Mutating a minibinder against a dehydrogenase-like protein

The target's only tryptophan sits in a loop near the end of its chain, at a site that also takes in the N-terminal tail and neighbouring helices. The target is a D-isomer specific 2-hydroxyacid dehydrogenase-like protein from Pseudomonadota, possibly one domain of it, and the binder is a 73-residue helical miniprotein. All structures and outcomes here are computational predictions for the interface, not measurements.

Target: MSLSLPKHPILLCTPLAAAAVERLGLFFHVRQAGGSGTMDDEGFYSALAGNAAVLLTGQHCLDAGLLARLPSLKAVCVLGALHPAMDLPALTRRGIRVTRVDAGEECPGLSLGPALEAAEQLIAALGFGRDGWHPAGLVNPEVACGSCC

Starting binder: NLSDQELIQILKEIDELLLDLMQINSPSKSDLKILEKLVSKLEKLAEKVKNIKYKLEAERYIFISKVFIKHNQ

The predicted pose of the binder on its target:
């Protein structure tokens, strides 16, 4: 007897501990940027294009030009502080919910707590698609007043 | 064993209920309460079950269901 809830594709743009990756795998089809080696800018864009969600750090910035090339992207979760040049108005115009998880000063050994918090925020942003209630850590609450069908 | 079978049956009930509720704009408070009760039963059974695959599926559905309930209150 198979269960019916889908797993959404997600790209991890930062290394995480194996336990955290396994936990996210309960909720998502997980892909890692640079999983077989190194990834340049074009490889990063290619990896993004197939995903509904992305997990970033403050080292990553999504601007309007890049967003124009990513029509499938629906949710962003940032571990730690957002990049100061992150184009929140552009993400909001696209209806992309941007959430933030407090991950401490360093993320390479991300514990299960922040990974589960990121999963909750991304599940709410992707899976239930409805206005009125928004995930904890939502950075752009004005997206919830939105243009969503 | 019987605990595994009960857990699988509760998972199926939650799966079917979530799929139905996700298609409704405003799930009723009664429906959300039914989901809450099923989640509570699943939590108790998951503590007893030794099969790791079933424990992980239970954990996934508990988490998703609680997120759904929070989103729709």
């Amino acid at each position: 007897m198979s269960l019916s809830l889908p797993k959404h594709p997600i790209l991890l743009c930062t290394p995480l501990a194996a336990a955290a990756v396994e936990r996210l795998g309960l909720f998502f089809h997980v892909r890692q940027a640079g999983g077989s080696g190194t990834m340049d800018d074009e490889g990063f864009y290619s990896a993004l294009a197939g995903n509904a969600a992305v997990l970033l750090t403050g080292q990553h910035c999504l601007d309007a030009g890049l967003l124009a090339r990513l029509p499938s992207l629906k949710a962003v979760c940032v571990l730690g502080a957002l990049h100061p040049a992150m184009d929140l108005p552009a993400l909001t115009r696209r209806g992309i919910r941007v959430t933030r998880v407090d991950a401490g000063e360093e993320c390479p050994g991300l514990s299960l707590g922040p990974a589960l918090e990121a999963a909750e925020q991304l599940i709410a942003a992707l899976g239930f698609g409805r206005d009125g209630w928004h995930p904890a850590g939502l950075v752009n609450p004005e997206v919830a007043c939105g243009s969503c069908c | 064993n019987l605990s595994d079978q009960e857990l699988i049956q509760i998972l199926k009930e939650i799966d079917e209920l979530l799929l139905d509720l996700m298609q409704i704009n405003s799930p009723s408070k009664s429906d959300l309460k039914i989901l809450e009760k099923l989640v509570s039963k699943l939590e108790k059974l998951a503590e007893k079950v030794k099969n790791i695959k079933y424990k992980l599926e239970a954990e996934r559905y508990i988490f998703i269901s609680k997120v759904f309930i929070k989103h729709n209150q």

Each round mutates the parent, the best binder so far.

Round 1. L56→M and K70→R both fall in binder helix 3, where L56 rests on target L26 and K70 forms a salt bridge with target E120. The predicted effect on binding is unfavorable. No reliable pose emerges, so the contacts cannot explain why two conservative mutations cost something.

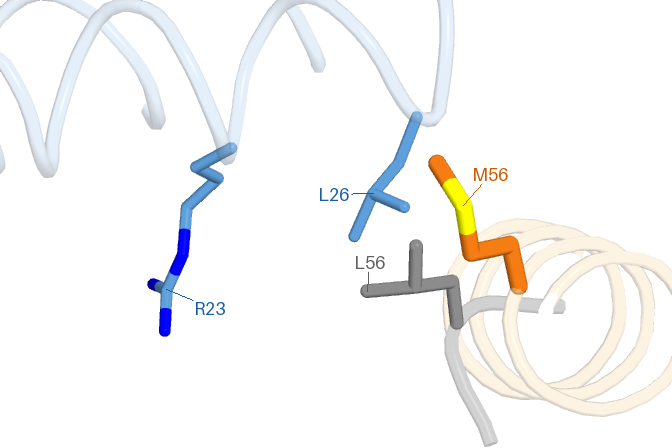
L56→M beside target R23 and L26, with the old side chain gray, the new one orange and target residues blue. Only one of the repeated predictions is pictured each time, with dashes for its possible hydrogen bonds; only those that persist from model to model count as bonds in the text.

Round 2. D15→L replaces a helix 1 aspartate that lies against target L3 and S4 and hydrogen-bonds to both the side chain and backbone of S4. Predicted binding moves sharply downward. The mutant cannot be placed with confidence. Leucine offers no hydrogen bonds, so the target's tail probably loses an anchor.

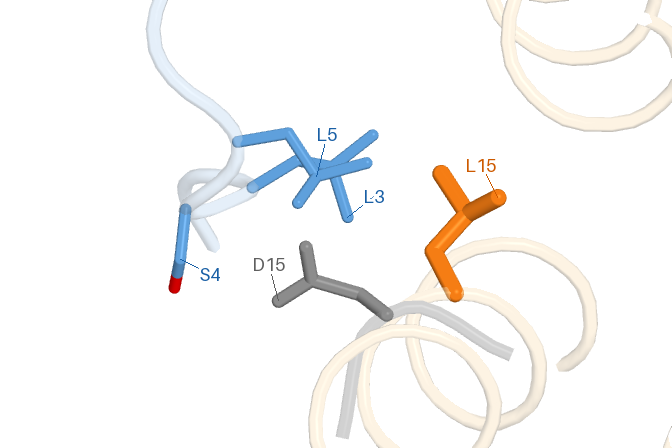
D15→L overlaid on the parent's pose, with target L3, S4 and L5.

Round 3. L19→N changes a helix 1 contact with target S4, and V67→P a helix 3 contact with target E120 and F128. This binder greatly underperforms the parent in the prediction, and its pose is uncertain. Proline likely distorts helix 3, though the loss of leucine's nonpolar surface may also matter.

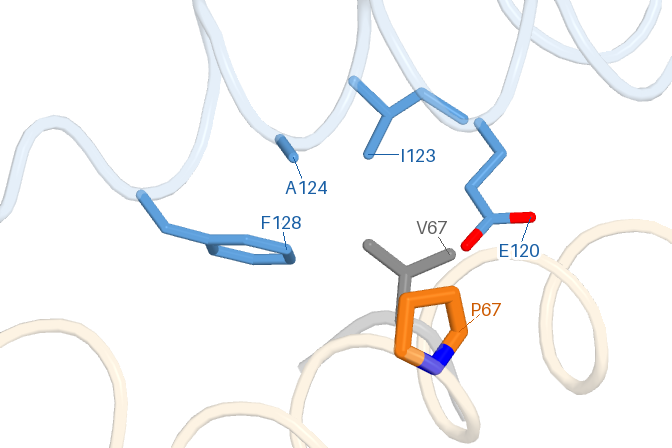
V67→P overlaid on the parent's pose, with target E120, I123, A124 and F128.

Round 4. R60→Y comes with K70→F. R60, in helix 3, packs against target L5, L26 and F27 and hydrogen-bonds to the backbone of L5, P6 and L26; K70 pairs with target E120. The mutant is expected to bind far less avidly than the parent. With no dependable pose and both positive charges gone, the cost cannot be assigned to either mutation.

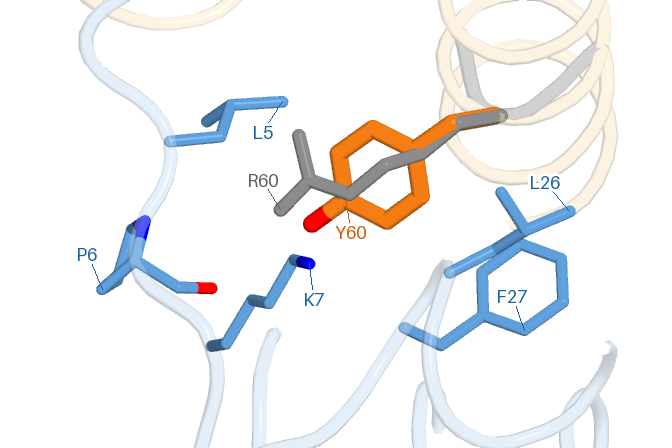
R60→Y overlaid on the parent's pose, with target L5, P6, K7, L26 and F27.

Round 5. L11→I alters the helix 1 residue on target L3, and I64→V the helix 3 residue on target L5 and F27. Together they lower predicted affinity. The complex is not confidently modelled, but the shorter valine may leave a gap, or the branching of isoleucine may fit poorly.

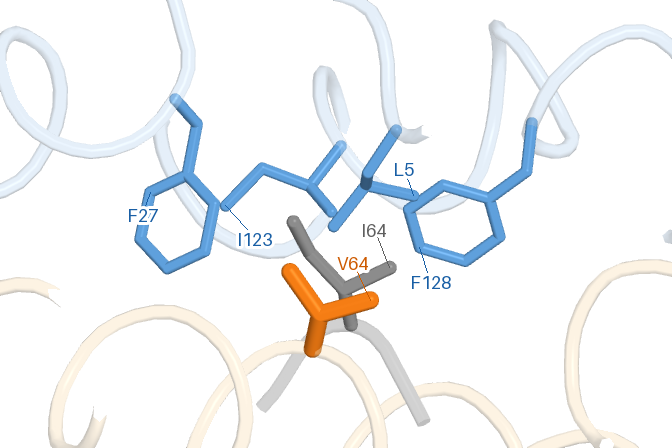
I64→V with target L5, F27, I123 and F128.

Round 6. L11→F and Y61→W enlarge two residues along the target's tail: L11 touches its L3, and Y61, in helix 3, its L3 and L5. The binder is predicted to hold much less tightly. No trustworthy pose results; one or both larger rings may crowd the tail.

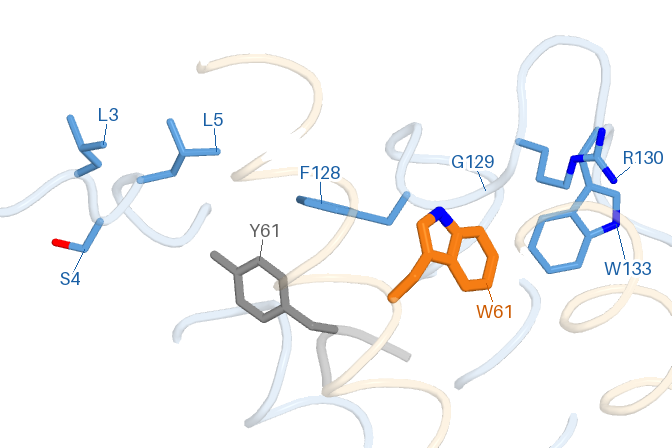
Y61→W with target L3, S4, L5, F128, R130 and W133.

Round 7. R60→Y returns, now with K70→N, replacing the arginine on target L5, L26 and F27 and the lysine paired with target E120. The computed effect is strongly unfavorable, again without a clear pose. Polar asparagine does no more to rescue this pairing than phenylalanine did, which leaves the tyrosine, the lost salt bridge or both under suspicion.

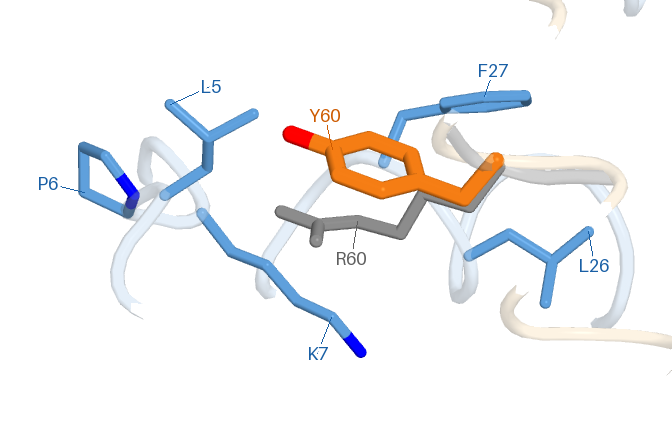
R60→Y overlaid on the parent's pose, with target L5, P6, K7, L26 and F27.

Round 8. K12→E and M22→F are both in helix 1, where K12 touches target M1 and M22 lies on target L5 and F128. Predicted binding moves upward, and this becomes the parent. E12 hydrogen-bonds to the backbone of target S2, while F22 keeps methionine's partners and adds target W133, plausibly completing an aromatic cluster. Binder Y54 and E57 also reach the tail, I64 shifts from target F27 to F128, and R60 leaves target L26. Either mutation could account for the gain.

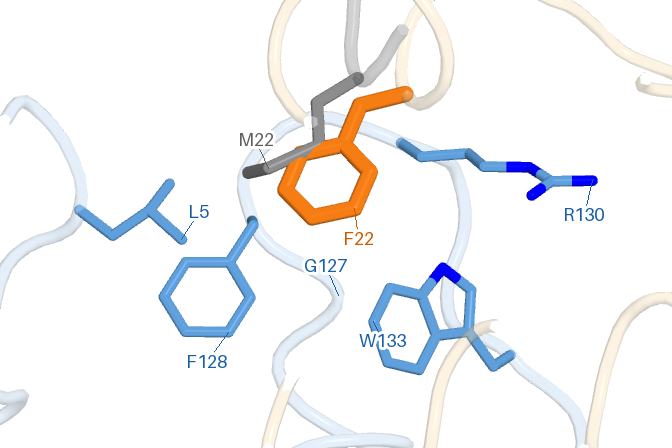
M22→F with target L5, G127, F128, R130 and W133.

Round 9. Y61→F and F63→Y remove one hydroxyl and add another in helix 3. Y61 covers target L3 and L5 and now hydrogen-bonds to the L5 backbone; F63 sits among target F27, L116, A119, E120 and I123. The modelled binder falls far short of the parent and has no settled pose. F61 likely forfeits the hydrogen bond, and Y63 may push a polar group into a mostly nonpolar pocket.

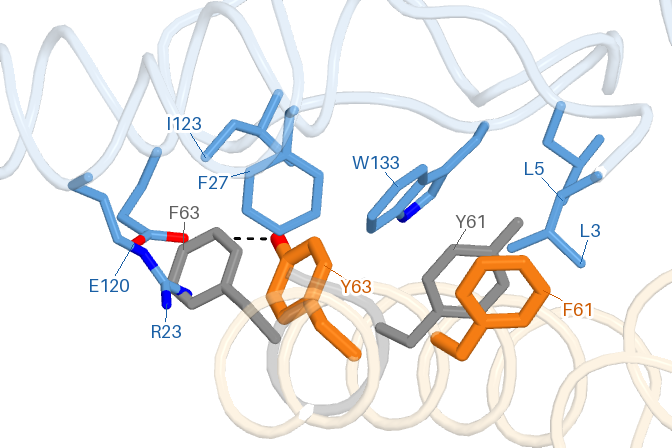
F63→Y and Y61→F with target L3, L5, F27, E120 and I123.

Round 10. E12→K restores the lysine where glutamate bonds to the target S2 backbone, and H71→M replaces a helix 3 residue on target A124 and P135. The mutant should bind less avidly, according to the prediction. K12 only grazes target L3. M71 keeps histidine's partners and adds target W133, but F22 loses that tryptophan. The missing S2 bond or the rearrangement around W133 could be responsible.

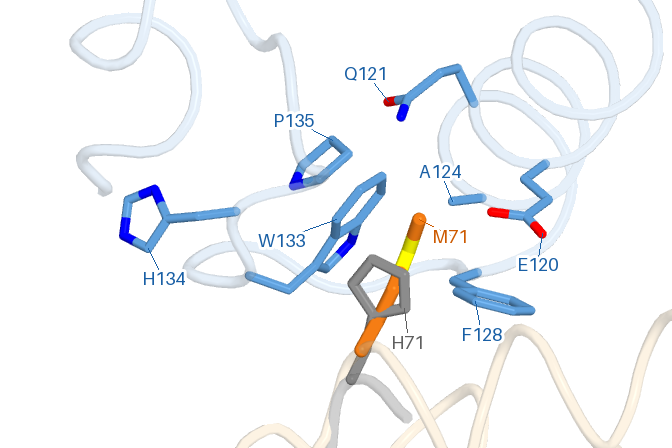
H71→M with target E120, A124, W133, H134 and P135.

Round 11. F63→L alone changes the ring seated among target F27, L116, A119, E120 and I123. Predicted affinity drops steeply. Of these partners leucine retains only F27, and binder V67 slips off target W133. The pocket appears to need a ring's reach and breadth; being hydrophobic is not enough.

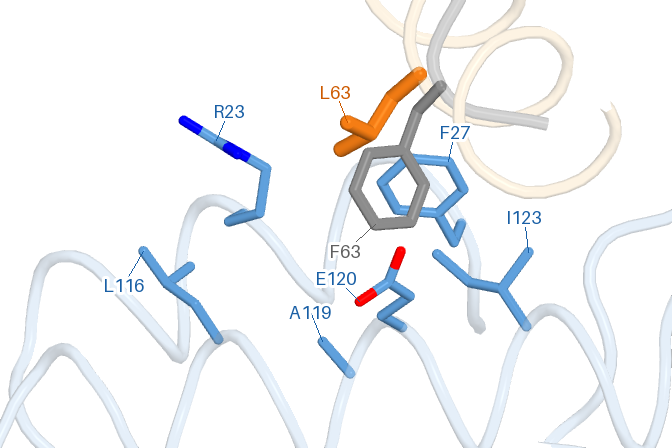
F63→L with target F27, L116, A119, E120 and I123.

Round 12. I64→L moves the side-chain branch of a residue lying on target L5 and F128. Binding is expected to be much weaker. Leucine keeps both partners, so its own contacts do not explain the loss. Nearby, however, F22 leaves target W133, and binder N25 and Y61 lose hydrogen bonds to target R130 and L5. Isoleucine's shape may hold its neighbours in register.

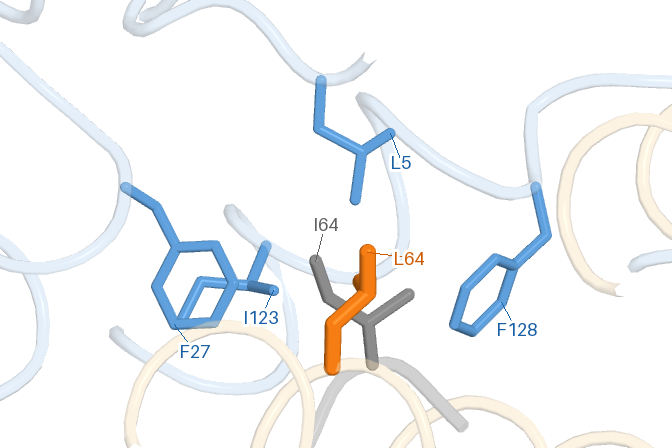
I64→L with target L5, F27, I123 and F128.

Round 13. D15→T puts a smaller polar residue in place of the aspartate that touches target L3 and bonds to S4. The predicted effect is heavily unfavorable, with no credible pose. Since leucine also fared badly here, the tail seems to need the reach and hydrogen-bond acceptors of the carboxylate.

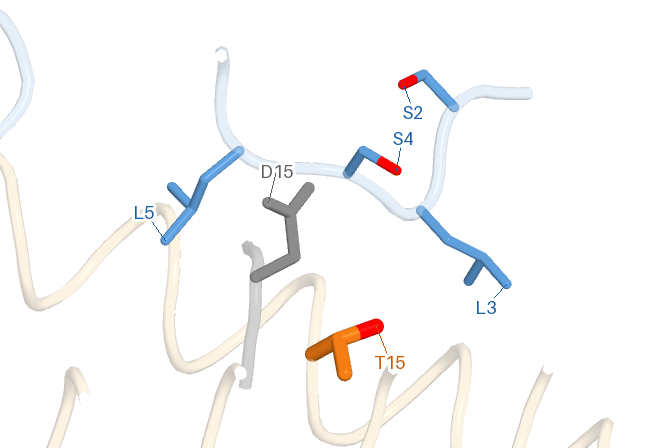
D15→T with target S2, L3, S4 and L5.

Round 14. I64→L, at the contact with target L5 and F128, is combined with K70→Y, at the salt bridge to target E120. Computed binding heads far downward, and the pose is unresolved. I64→L was already costly alone, so this says little about the tyrosine.

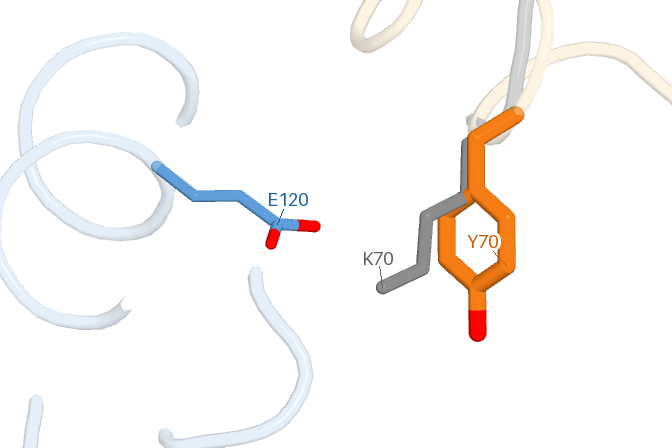
K70→Y overlaid on the parent's pose, with target E120.

Round 15. R60→F replaces an arginine that, in this parent, touches target K7 and F27 and hydrogen-bonds to the target L5 backbone. The mutant outperforms the parent in predicted binding and takes its place. F60 packs against target L5, K7 and F27, and binder V67 gains target I123, although N25 and N72 lose hydrogen bonds to target R130. A neutral ring probably suits this greasy patch and avoids a like charge beside target K7. The earlier R60→Y mutants carried an extra hydroxyl, lacked K70 and came from another parent, so they did not test a ring alone.

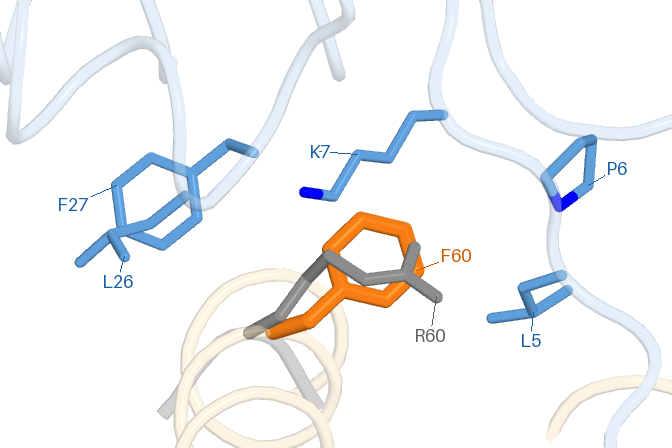
R60→F with target L5, P6, K7, L26 and F27.

Round 16. L56→D and E59→I change helix 3 residues that barely reach the target: L56 brushes its L26, and E59 its L26 and F27. The mutant is expected to bind more avidly and is carried forward. D56 now rests on target L26, and I59 on L26 and F27. Binder I64 regains target L5, and H71 hydrogen-bonds to target E120. Isoleucine plausibly covers these nonpolar residues better than glutamate, but the two mutations are not separated.

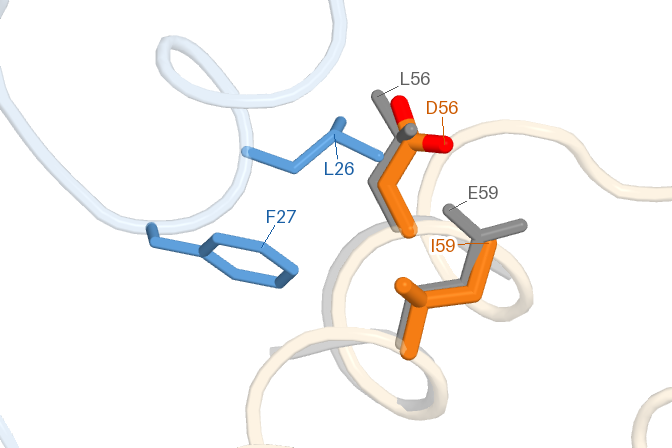
E59→I and L56→D with target L26 and F27.

The round 16 binder is the best overall, carrying K12→E, M22→F, L56→D, E59→I and R60→F. It is predicted to bind far better than the starting design, with a confidently modelled interface.

Final binder: NLSDQELIQILEEIDELLLDLFQINSPSKSDLKILEKLVSKLEKLAEKVKNIKYKDEAIFYIFISKVFIKHNQ

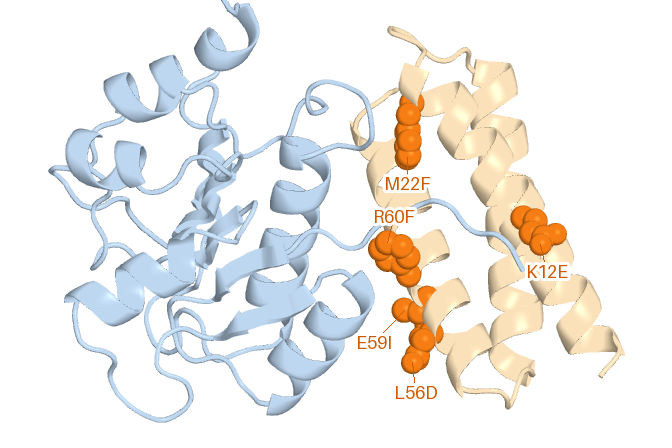
The final complex, target pale blue and binder pale orange, with side chains that differ from the start as orange spheres.

The predictions favor a binder that pins the target's tail with hydrogen bonds and covers the adjoining nonpolar surface with closely fitted side chains. The clearest preferences are aspartate at binder position 15 for target S4, phenylalanine at 60 for target L5, K7 and F27, phenylalanine at 63 between target F27 and the helix bearing A119 and E120, and isoleucine at 64 over target L5 and F128.

Paired mutations give less certain support to binder E12 at the target S2 backbone, F22 beside target F128 and W133, D56 and I59 by target L26, Y61 along the tail, and K70 opposite target E120. The predictions argue against leucine or threonine at binder position 15, leucine at 63 or 64 and, more tentatively, proline within helix 3 or extra bulk at 11 and 61.